User: The target is a BON domain-containing protein from an Armatimonadota bacterium.

Target sequence: MKDGIIEQDLRETIALDPRGDYWNVQVQVRDGVVHISGRVPTYRKLMDLHLLAAETPGVKLVVNKAIVDGDRSHHRPVVIG

Starting antibody Fv, numbered sequentially along each chain: VH: QVQLVQSGAEVKKPGSSVKVSCKASGGSSRLQFLSWVRQAPGQGLEWMGWIISILGKANYAQKFQGRVIITADESSNTAYMELNSLKSEDTAVYYCAKNDIDDDDDDSDDDLWVLDIWGQGTMVTVSS VL: DIVLTQTPLSLPVSLGDQASISCRSSQSHLDSDGYSYLHWYLQKPGQSPKLLIYKVTNRASGVPDRFSGSGSGTDFTLKISRVEAEDLGVYFCSQSNIDLIETFGAGTKLELK

Predicted structure:
Amino acid sequence: MKDGIIEQDLRETIALDPRGDYWNVQVQVRDGVVHISGRVPTYRKLMDLHLLAAETPGVKLVVNKAIVDGDRSHHRPVVIG
Amino acid sequence: QVQLVQSGAEVKKPGSSVKVSCKASGGSSRLQFLSWVRQAPGQGLEWMGWIISILGKANYAQKFQGRVIITADESSNTAYMELNSLKSEDTAVYYCAKNDIDDDDDDSDDDLWVLDIWGQGTMVTVSS
Amino acid sequence: DIVLTQTPLSLPVSLGDQASISCRSSQSHLDSDGYSYLHWYLQKPGQSPKLLIYKVTNRASGVPDRFSGSGSGTDFTLKISRVEAEDLGVYFCSQSNIDLIETFGAGTKLELK
């Protein structure tokens, strides 16, 4: 049961990133192990994502297979006034 | 104040391997981003690869792909660079260097990973 | 791959001179992802390299204000307003791409005339 709660909590947390840097990230939790895949824009964001998952209560291990995507069209969300 | 202390000088024969250690001490910084850079006598700086220690993720310069292995041990704050199949042109001083500057403005698009802390260097001499 | 071209490769000076070192990048940070910053390092004789300037203009801790960096796009300059003996050595510019592959310029040796 607790895997699904951890998974939902992580998904909700990364969705709140004000820059939208994690919207191409997939998270699955199995037996307290967080499996991360997808794309992030920078290595700093990849490291931050790993730490977020590792520090989440109930997480035993993080298997992070996400990559840094060199897609130059990926920018922070910009509110055009 | 973070310091990087490297293992001592080594003399190696062609075809052998060398493993250089780099231990971070002092301060509170972990081995976030750490690079290995070498310098042959009288020559410039040559980047070899980096590791992001928490991720266990490394990237290597194409020239060294297949010959270099960079690893880290988070529990001891120690990074390692192993260079295999040594040749005489591998004679150089080998440096570890890390990023310790933090750009705390998360609204920046910058991925700032500058090498502001350097080890003292490890001379590796490859000779018959 | 980024190529950094430093000029001059050797810069003979007298103490008290102004010195200017150029670094040209093959890749504009405006054309890639908008944030590929150029850094400067100094390696004094017999020492490890030391960060001097990061993000084009920012002096690292303990670097005197006689050092200044400038530039944009592909052209960057390091200036020393009044060269002192402790400034002698080899200056390297560096830049990294999105994969954090680091490139160093070939170096500019600042030496007494």
């Amino acid at each position: 049961m607790k895997d699904g709660i951890i998974e939902q909590d992580l998904r909700e947390t990364i969705a709140l990133d004000p820059r939208g840097d994690y919207w191409n990230v997939q998270v699955q939790v199995r037996d307290g192990v967080v499996h991360i895949s997808g794309r992030v824009p920078t290595y700093r964001k990849l490291m931050d994502l790993h730490l977020l998952a590792a520090e989440t209560p109930g997480v035993k291990l993080v298997v992070n297979k996400a990559i840094v995507d060199g897609d130059r069209s990926h920018h922070r969300p910009v509110v055009i006034g | 104040q973070v310091q990087l202390v490297q293992s001592g000088a080594e003399v190696k024969k062609p075809g052998s391997s060398v493993k250089v250690s780099c231990k971070a001490s002092g301060g509170s910084s972990r081995l976030q981003f750490l690079s290995w850079v070498r310098q042959a006598p009288g020559q410039g700086l040559e980047w070899m690869g980096w590791i992001i220690s928490i991720l266990g993720k490394a990237n290597y310069a194409q020239k060294f792909q297949g010959r270099v292995i960079i690893t880290a041990d988070e529990s001891s704050n120690t990074a390692y660079m192993e260079l295999n199949s040594l040749k005489s042109e591998d004679t150089a001083v080998y440096y570890c260097a890390k990023n310790d500057i933090d750009d705390d403005d998360d609204d920046s698009d910058d991925d700032l990973w500058v090498l502001d802390i350097w080890g003292q260097g490890t001379m590796v001499t490859v000779s018959s | 791959d980024i190529v950094l071209t430093q000029t001059p490769l050797s810069l003979p000076v007298s103490l008290g001179d102004q010195a200017s070192i150029s670094c040209r990048s093959s890749q504009s940070h405006l054309d890639s992802d908008g944030y590929s910053y150029l850094h400067w390092y100094l390696q004094k004789p017999g020492q490890s390299p030391k960060l001097l300037i990061y993000k084009v203009t920012n002096r690292a801790s303990g670097v005197p204000d006689r050092f200044s960096g400038s530039g944009s796009g592909t052209d960057f300059t390091l200036k020393i307003s009044r060269v002192e003996a402790e400034d002698l050595g080899v200056y390297f510019c560096s830049q990294s791409n999105i994969d954090l592959i680091e490139t160093f310029g070939a170096g500019t040796k600042l030496e007494l005339k």

Model: Every structure and outcome here is a computational prediction, not a laboratory measurement.

User: What does isoleucine in place of VH Leu55 do?

Model: It ranks higher and becomes the current lead. This CDR-H2 position stays against the target's helical Leu46 and His50 but leaves Met47. Target Tyr43 loses VH Lys57 and gains a hydrogen bond from VL Asp99. Isoleucine's earlier branching may fit this patch better.

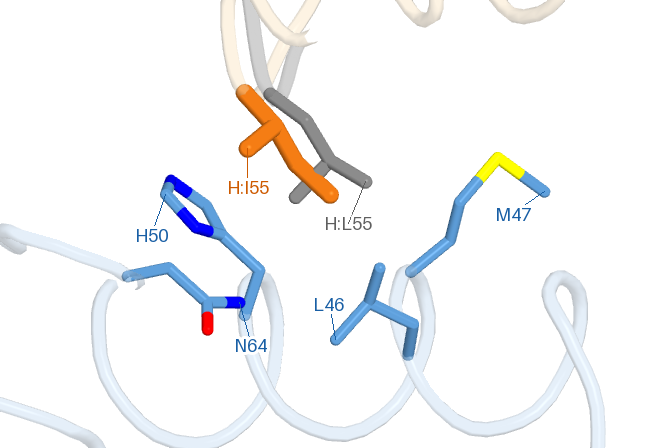
Isoleucine (orange) in place of VH Leu55 (gray), with target Leu46, Met47 and His50 (blue). Dashes in these pictures mark polar contacts in a single prediction; only those that persist from model to model count as bonds in the text.

User: What about glutamine in place of VH Ile55, with lysine in place of both VH Asp106 and VL Tyr37?

Model: This candidate ranks lower. The pose shifts, and glutamine hydrogen-bonds to the target backbone at Asn64 and Ala66 while losing His50. Neither lysine makes much contact. Polar bonds may not repay the lost packing, though no replacement is isolated.

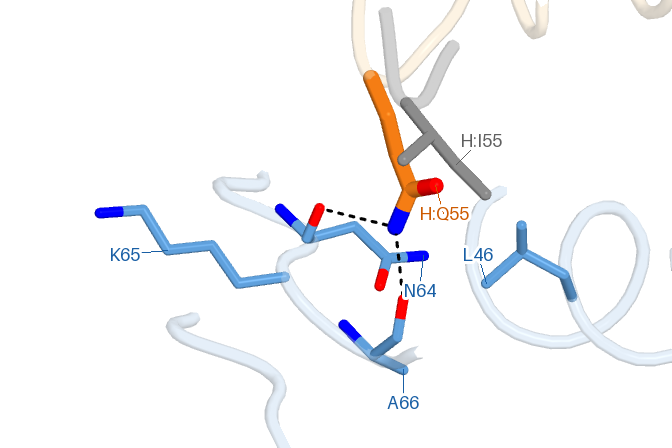
Glutamine in place of VH Ile55, overlaid on the new pose, with target Leu46, Asn64 and Ala66.

User: And glutamine in place of VH Asp111?

Model: It is predicted to be tolerated, but isn't kept. The aspartate's hydrogen bonds to the target backbone at Tyr43 and Arg44 disappear. In the shifted pose, VH Asp107 forms a salt bridge with target Arg19, perhaps compensating.

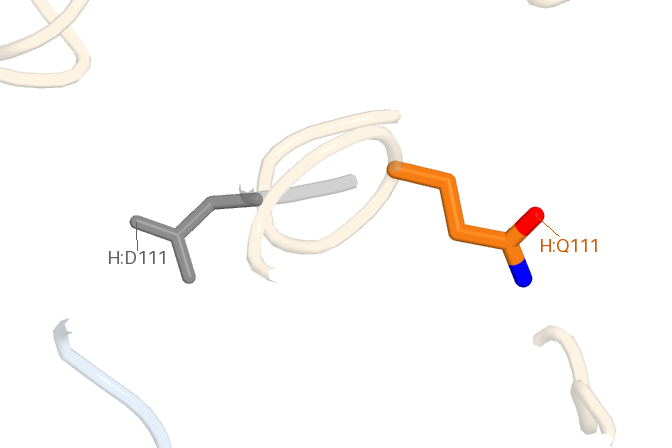
Glutamine in place of VH Asp111, overlaid on the new pose.

User: How does lysine in place of VH Leu31 fare?

Model: It is predicted to be advantageous and is carried forward. Leucine has no lasting contact, whereas lysine reaches from CDR-H1 to target Met47 and Leu51 and pairs with Asp48. A hydrocarbon stem with a positive tip seems suited to this hydrophobic patch beside an acid.

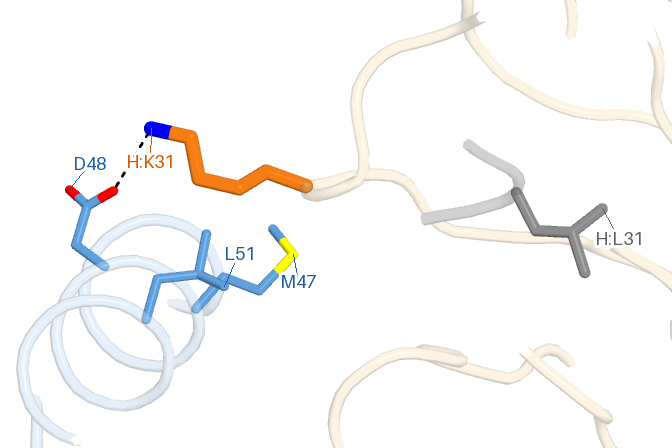
Lysine in place of VH Leu31, overlaid on the new pose, with target Met47, Asp48 and Leu51.

User: Take leucine in place of VH Phe33, with glycine, serine and tyrosine in place of VL Ser32, Ile98 and Leu100.

Model: The combination ranks lower. VH Phe33 rests against target Tyr43 and Met47, while leucine only grazes Met47. The new tyrosine preserves contact with target Tyr43, and the other positions contribute little. Lost packing might matter, but the cause is unresolved.

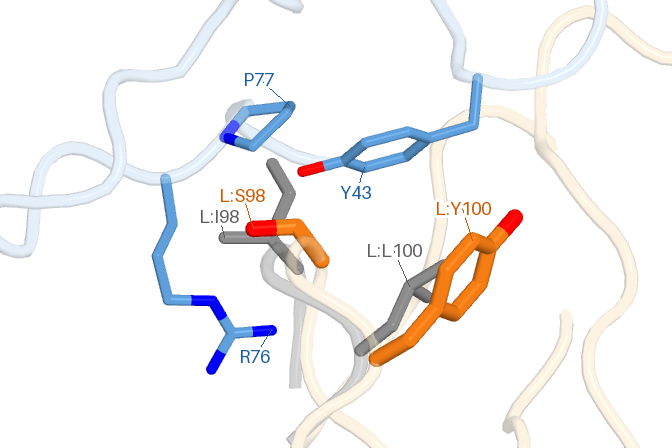
Serine and tyrosine in place of VL Ile98 and Leu100, overlaid on the new pose, with target Tyr43 and Arg76.

User: What about isoleucine, proline, asparagine and threonine in place of VH Phe33, Ile52, Asp107 and Asp109?

Model: They are predicted to be severely damaging, and no reliable pose emerges. The original hydrophobic pair covers target Tyr43 and Met47, and VH Asp109 pairs with target Arg19 and Arg72. Disturbing both patches may be too much.

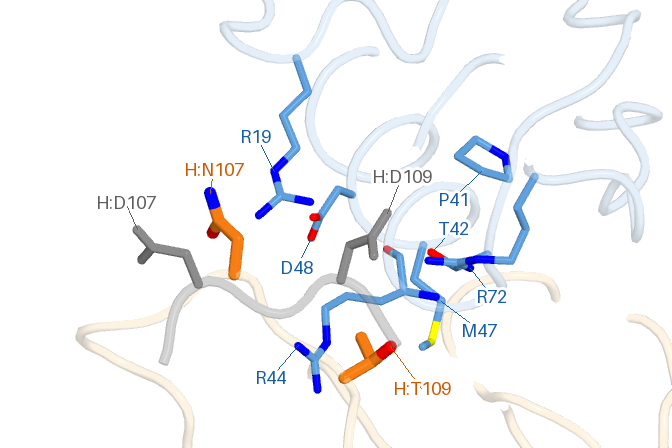
Asparagine and threonine in place of VH Asp107 and Asp109, on the earlier pose, with target Arg19 and Arg72.

User: Proline in place of VL Ile98?

Model: It ranks about level, so the current lead stands. Both residues merely brush target Tyr43, suggesting little is at stake here.

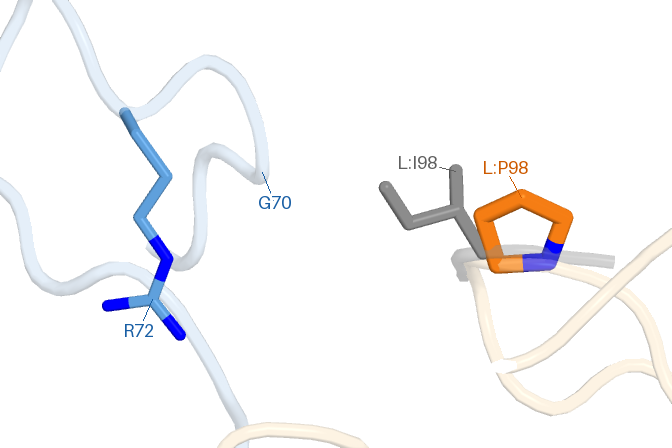
Proline in place of VL Ile98, with target Gly70 and Arg72.

User: Asparagine in place of VL Asp33?

Model: This is predicted to be tolerated, without being adopted. A salt bridge to target Arg72 disappears, perhaps cheaply because VH Asp109 also engages that arginine.

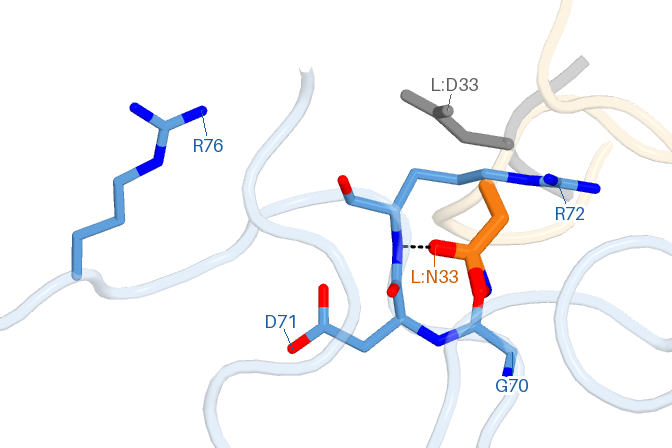
Asparagine in place of VL Asp33, with target Arg72 and Arg76.

User: What happens with serine in place of VH Gln32, and proline in place of both VH Ser53 and Ser108?

Model: The candidate ranks higher and becomes the current lead. In CDR-H3, VH Pro108 lies against target Arg19, replacing serine's backbone hydrogen bond to target Arg44. The other positions still make little or no contact. Proline may stiffen the loops usefully, but the credit cannot be divided.

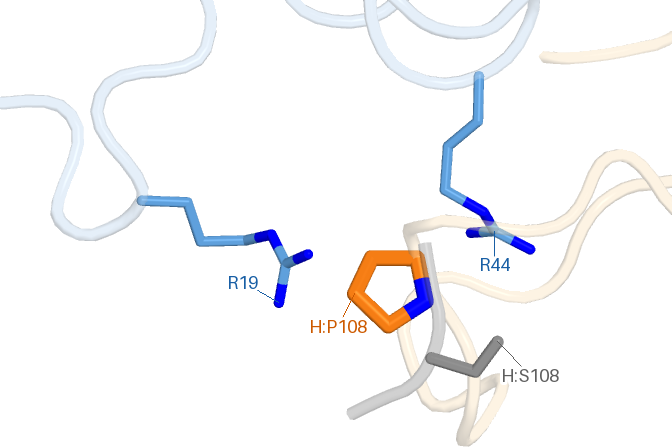
Proline in place of VH Ser108, with target Arg19 and Arg44.

User: And asparagine in place of VH Asp109?

Model: It ranks about the same and isn't kept. Salt bridges to target Arg19 and Arg72 give way to simple contact with Arg19. Removing repulsion from nearby target Asp21 may offset that loss.

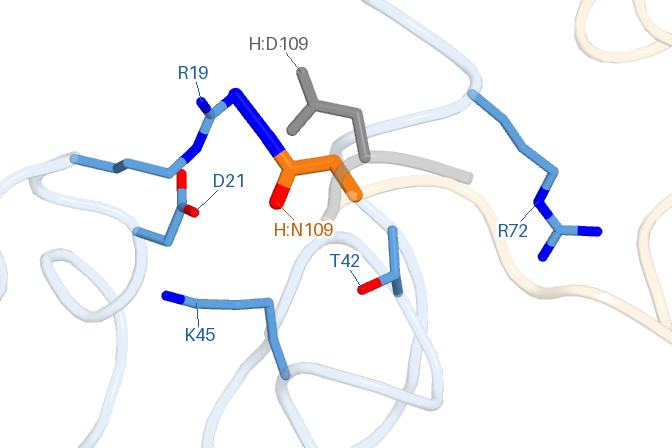
Asparagine in place of VH Asp109, with target Arg19, Asp21 and Arg72.

User: Consider aspartate, methionine, arginine and serine in place of VH Ser32, Phe33, Ile55 and Asp102.

Model: This ranks far lower, with no dependable pose to interpret. Charged arginine may suit target Leu46, Met47 and His50 poorly compared with isoleucine, but any of the replacements could contribute.

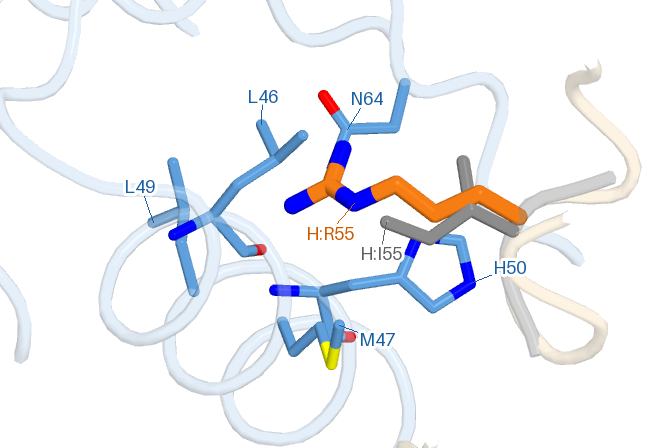
Arginine in place of VH Ile55, on the earlier pose, with target Leu46, Met47 and His50.

User: How about leucine and threonine in place of VH Phe33 and Ala58, with histidine and aspartate in place of VL Asp31 and Asn97?

Model: Together they are predicted to be advantageous, and all are kept. Leucine gives up most of phenylalanine's packing, and the others make no sustained contact. However, VH Lys57 now meets target Tyr43, VH Trp113 meets target Met47, and the VH Asp110 backbone bonds to target Arg44. The benefit may be indirect, and this leucine evidently doesn't always lower a candidate's rank.

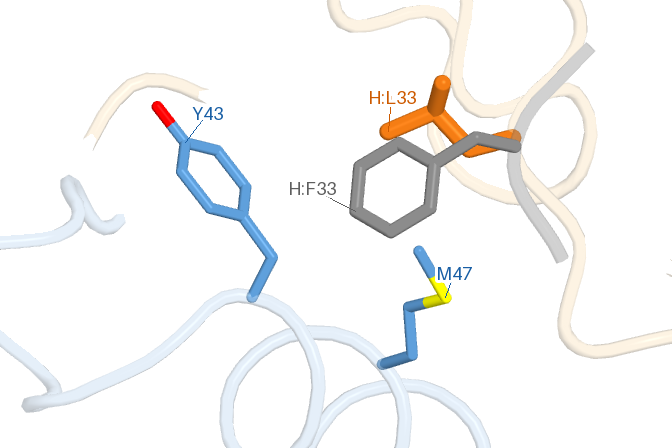
Leucine in place of VH Phe33, with target Tyr43 and Met47.

User: What of methionine, glutamine and tyrosine in place of VH Leu33, Ile55 and Asp109?

Model: They rank far lower, despite new contacts. Methionine reaches target Tyr43 and Met47, glutamine bonds to the target's Asn64 backbone, and tyrosine hydrogen-bonds to target Asp21 and Arg76. The salt bridges to target Arg19 and Arg72 vanish, but asparagine loses those harmlessly, so tyrosine's bulk or glutamine's polarity may matter more.

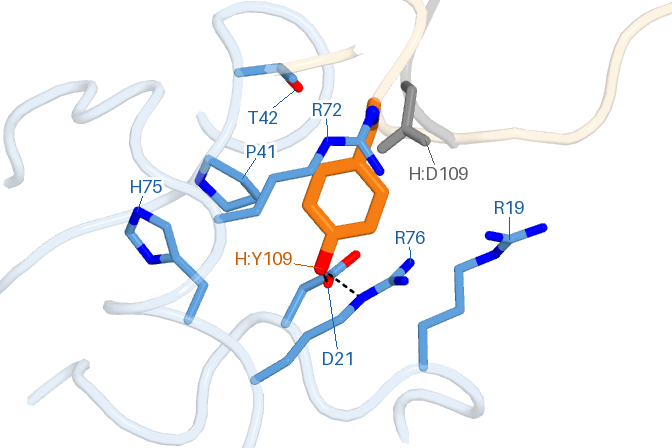
Tyrosine in place of VH Asp109, with target Asp21, Arg72 and Arg76.

User: Leucine in place of VH Ile54?

Model: It is predicted to be tolerated, leaving the current lead unchanged. These similarly sized hydrophobic residues both cover target Met47, His50 and Leu51 and make a backbone hydrogen bond to His50.

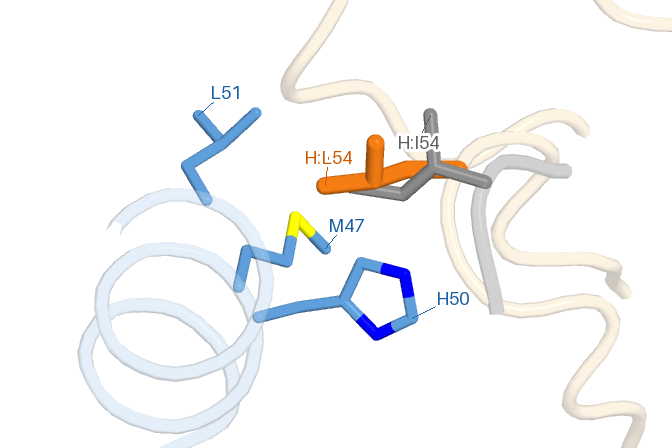
Leucine in place of VH Ile54, with target Met47, His50 and Leu51.

User: And methionine, serine and glutamine in place of VH Arg30, Asp103 and Asp110?

Model: This set is predicted to be strongly damaging. Target Arg44 loses its salt bridge with VH Asp103 and its hydrogen bond to the VH Asp110 backbone. VH Lys31, next to the new methionine, also disengages from target Met47, Asp48 and Leu51. Either loss could contribute.

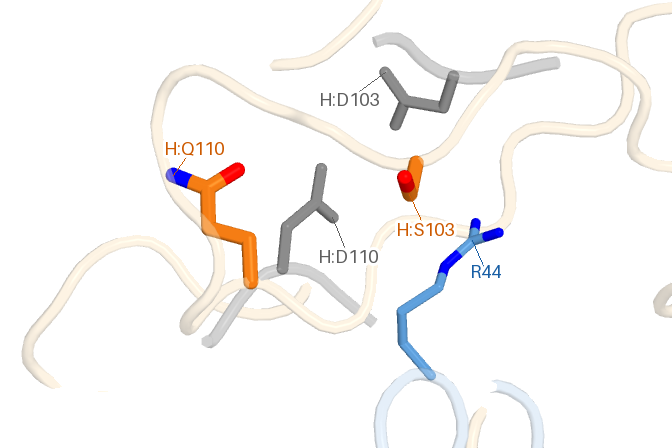
Serine and glutamine in place of VH Asp103 and Asp110, with target Arg44.

User: What does asparagine in place of VH Arg30 do?

Model: It ranks about level and isn't adopted. Asparagine settles against target Leu51, which arginine only skims, without evident benefit.

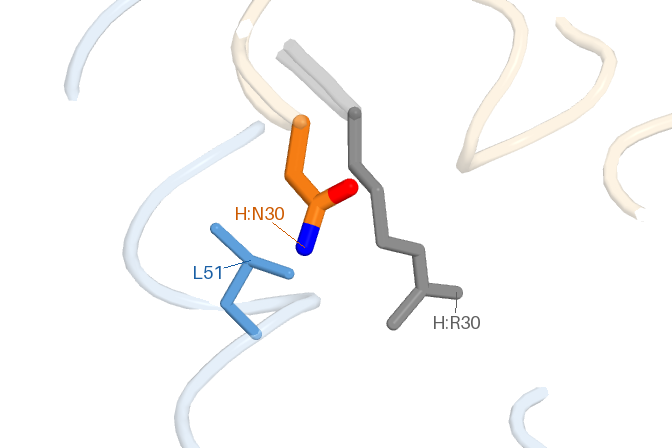
Asparagine in place of VH Arg30, with target Leu51.

User: Which design ranks highest overall?

Model: The one carrying VH Lys31, Ser32, Leu33, Pro53, Ile55, Thr58 and Pro108, with VL His31 and Asp97. It ranks far higher than the start, and its interface is confidently predicted.

Its sequence: VH: QVQLVQSGAEVKKPGSSVKVSCKASGGSSRKSLLSWVRQAPGQGLEWMGWIIPIIGKTNYAQKFQGRVIITADESSNTAYMELNSLKSEDTAVYYCAKNDIDDDDDDPDDDLWVLDIWGQGTMVTVSS VL: DIVLTQTPLSLPVSLGDQASISCRSSQSHLHSDGYSYLHWYLQKPGQSPKLLIYKVTNRASGVPDRFSGSGSGTDFTLKISRVEAEDLGVYFCSQSDIDLIETFGAGTKLELK

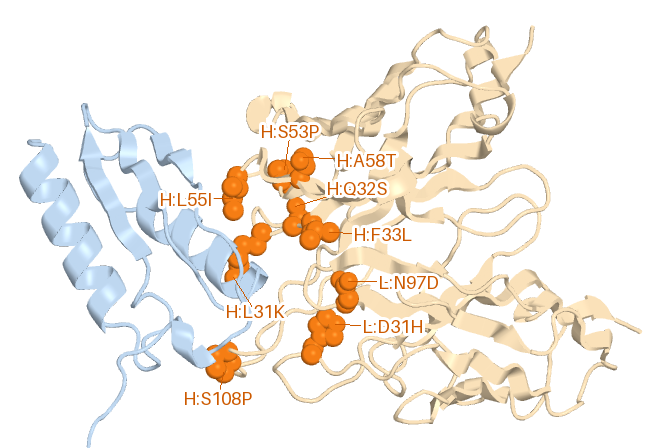
The final complex, with the target pale blue, the binder pale orange and changed side chains as orange spheres.

User: What does this target want from a binder?

Model: The predictions favor hydrophobic coverage of the target helix at Tyr43, Leu46, Met47, His50 and Leu51. VH Trp50, Ile52, Ile54, Ile55 and Trp113 supply it, alongside VL Leu100, and leucine serves equally at VH position 54.

Around that patch, they favor complementary charges: VH Lys31 for target Asp48, and an acidic CDR-H3, with VH Asp103 facing target Arg44 and VH Asp109 facing target Arg19 and Arg72. VH Asp109 and Asp111 each tolerate a neutral amide individually.

Avoid polar or charged residues at VH position 55, and avoid stripping the partners of target Arg44 and Asp48 together, though both warnings rest on combined replacements. Extra contacts alone do not ensure better predicted binding.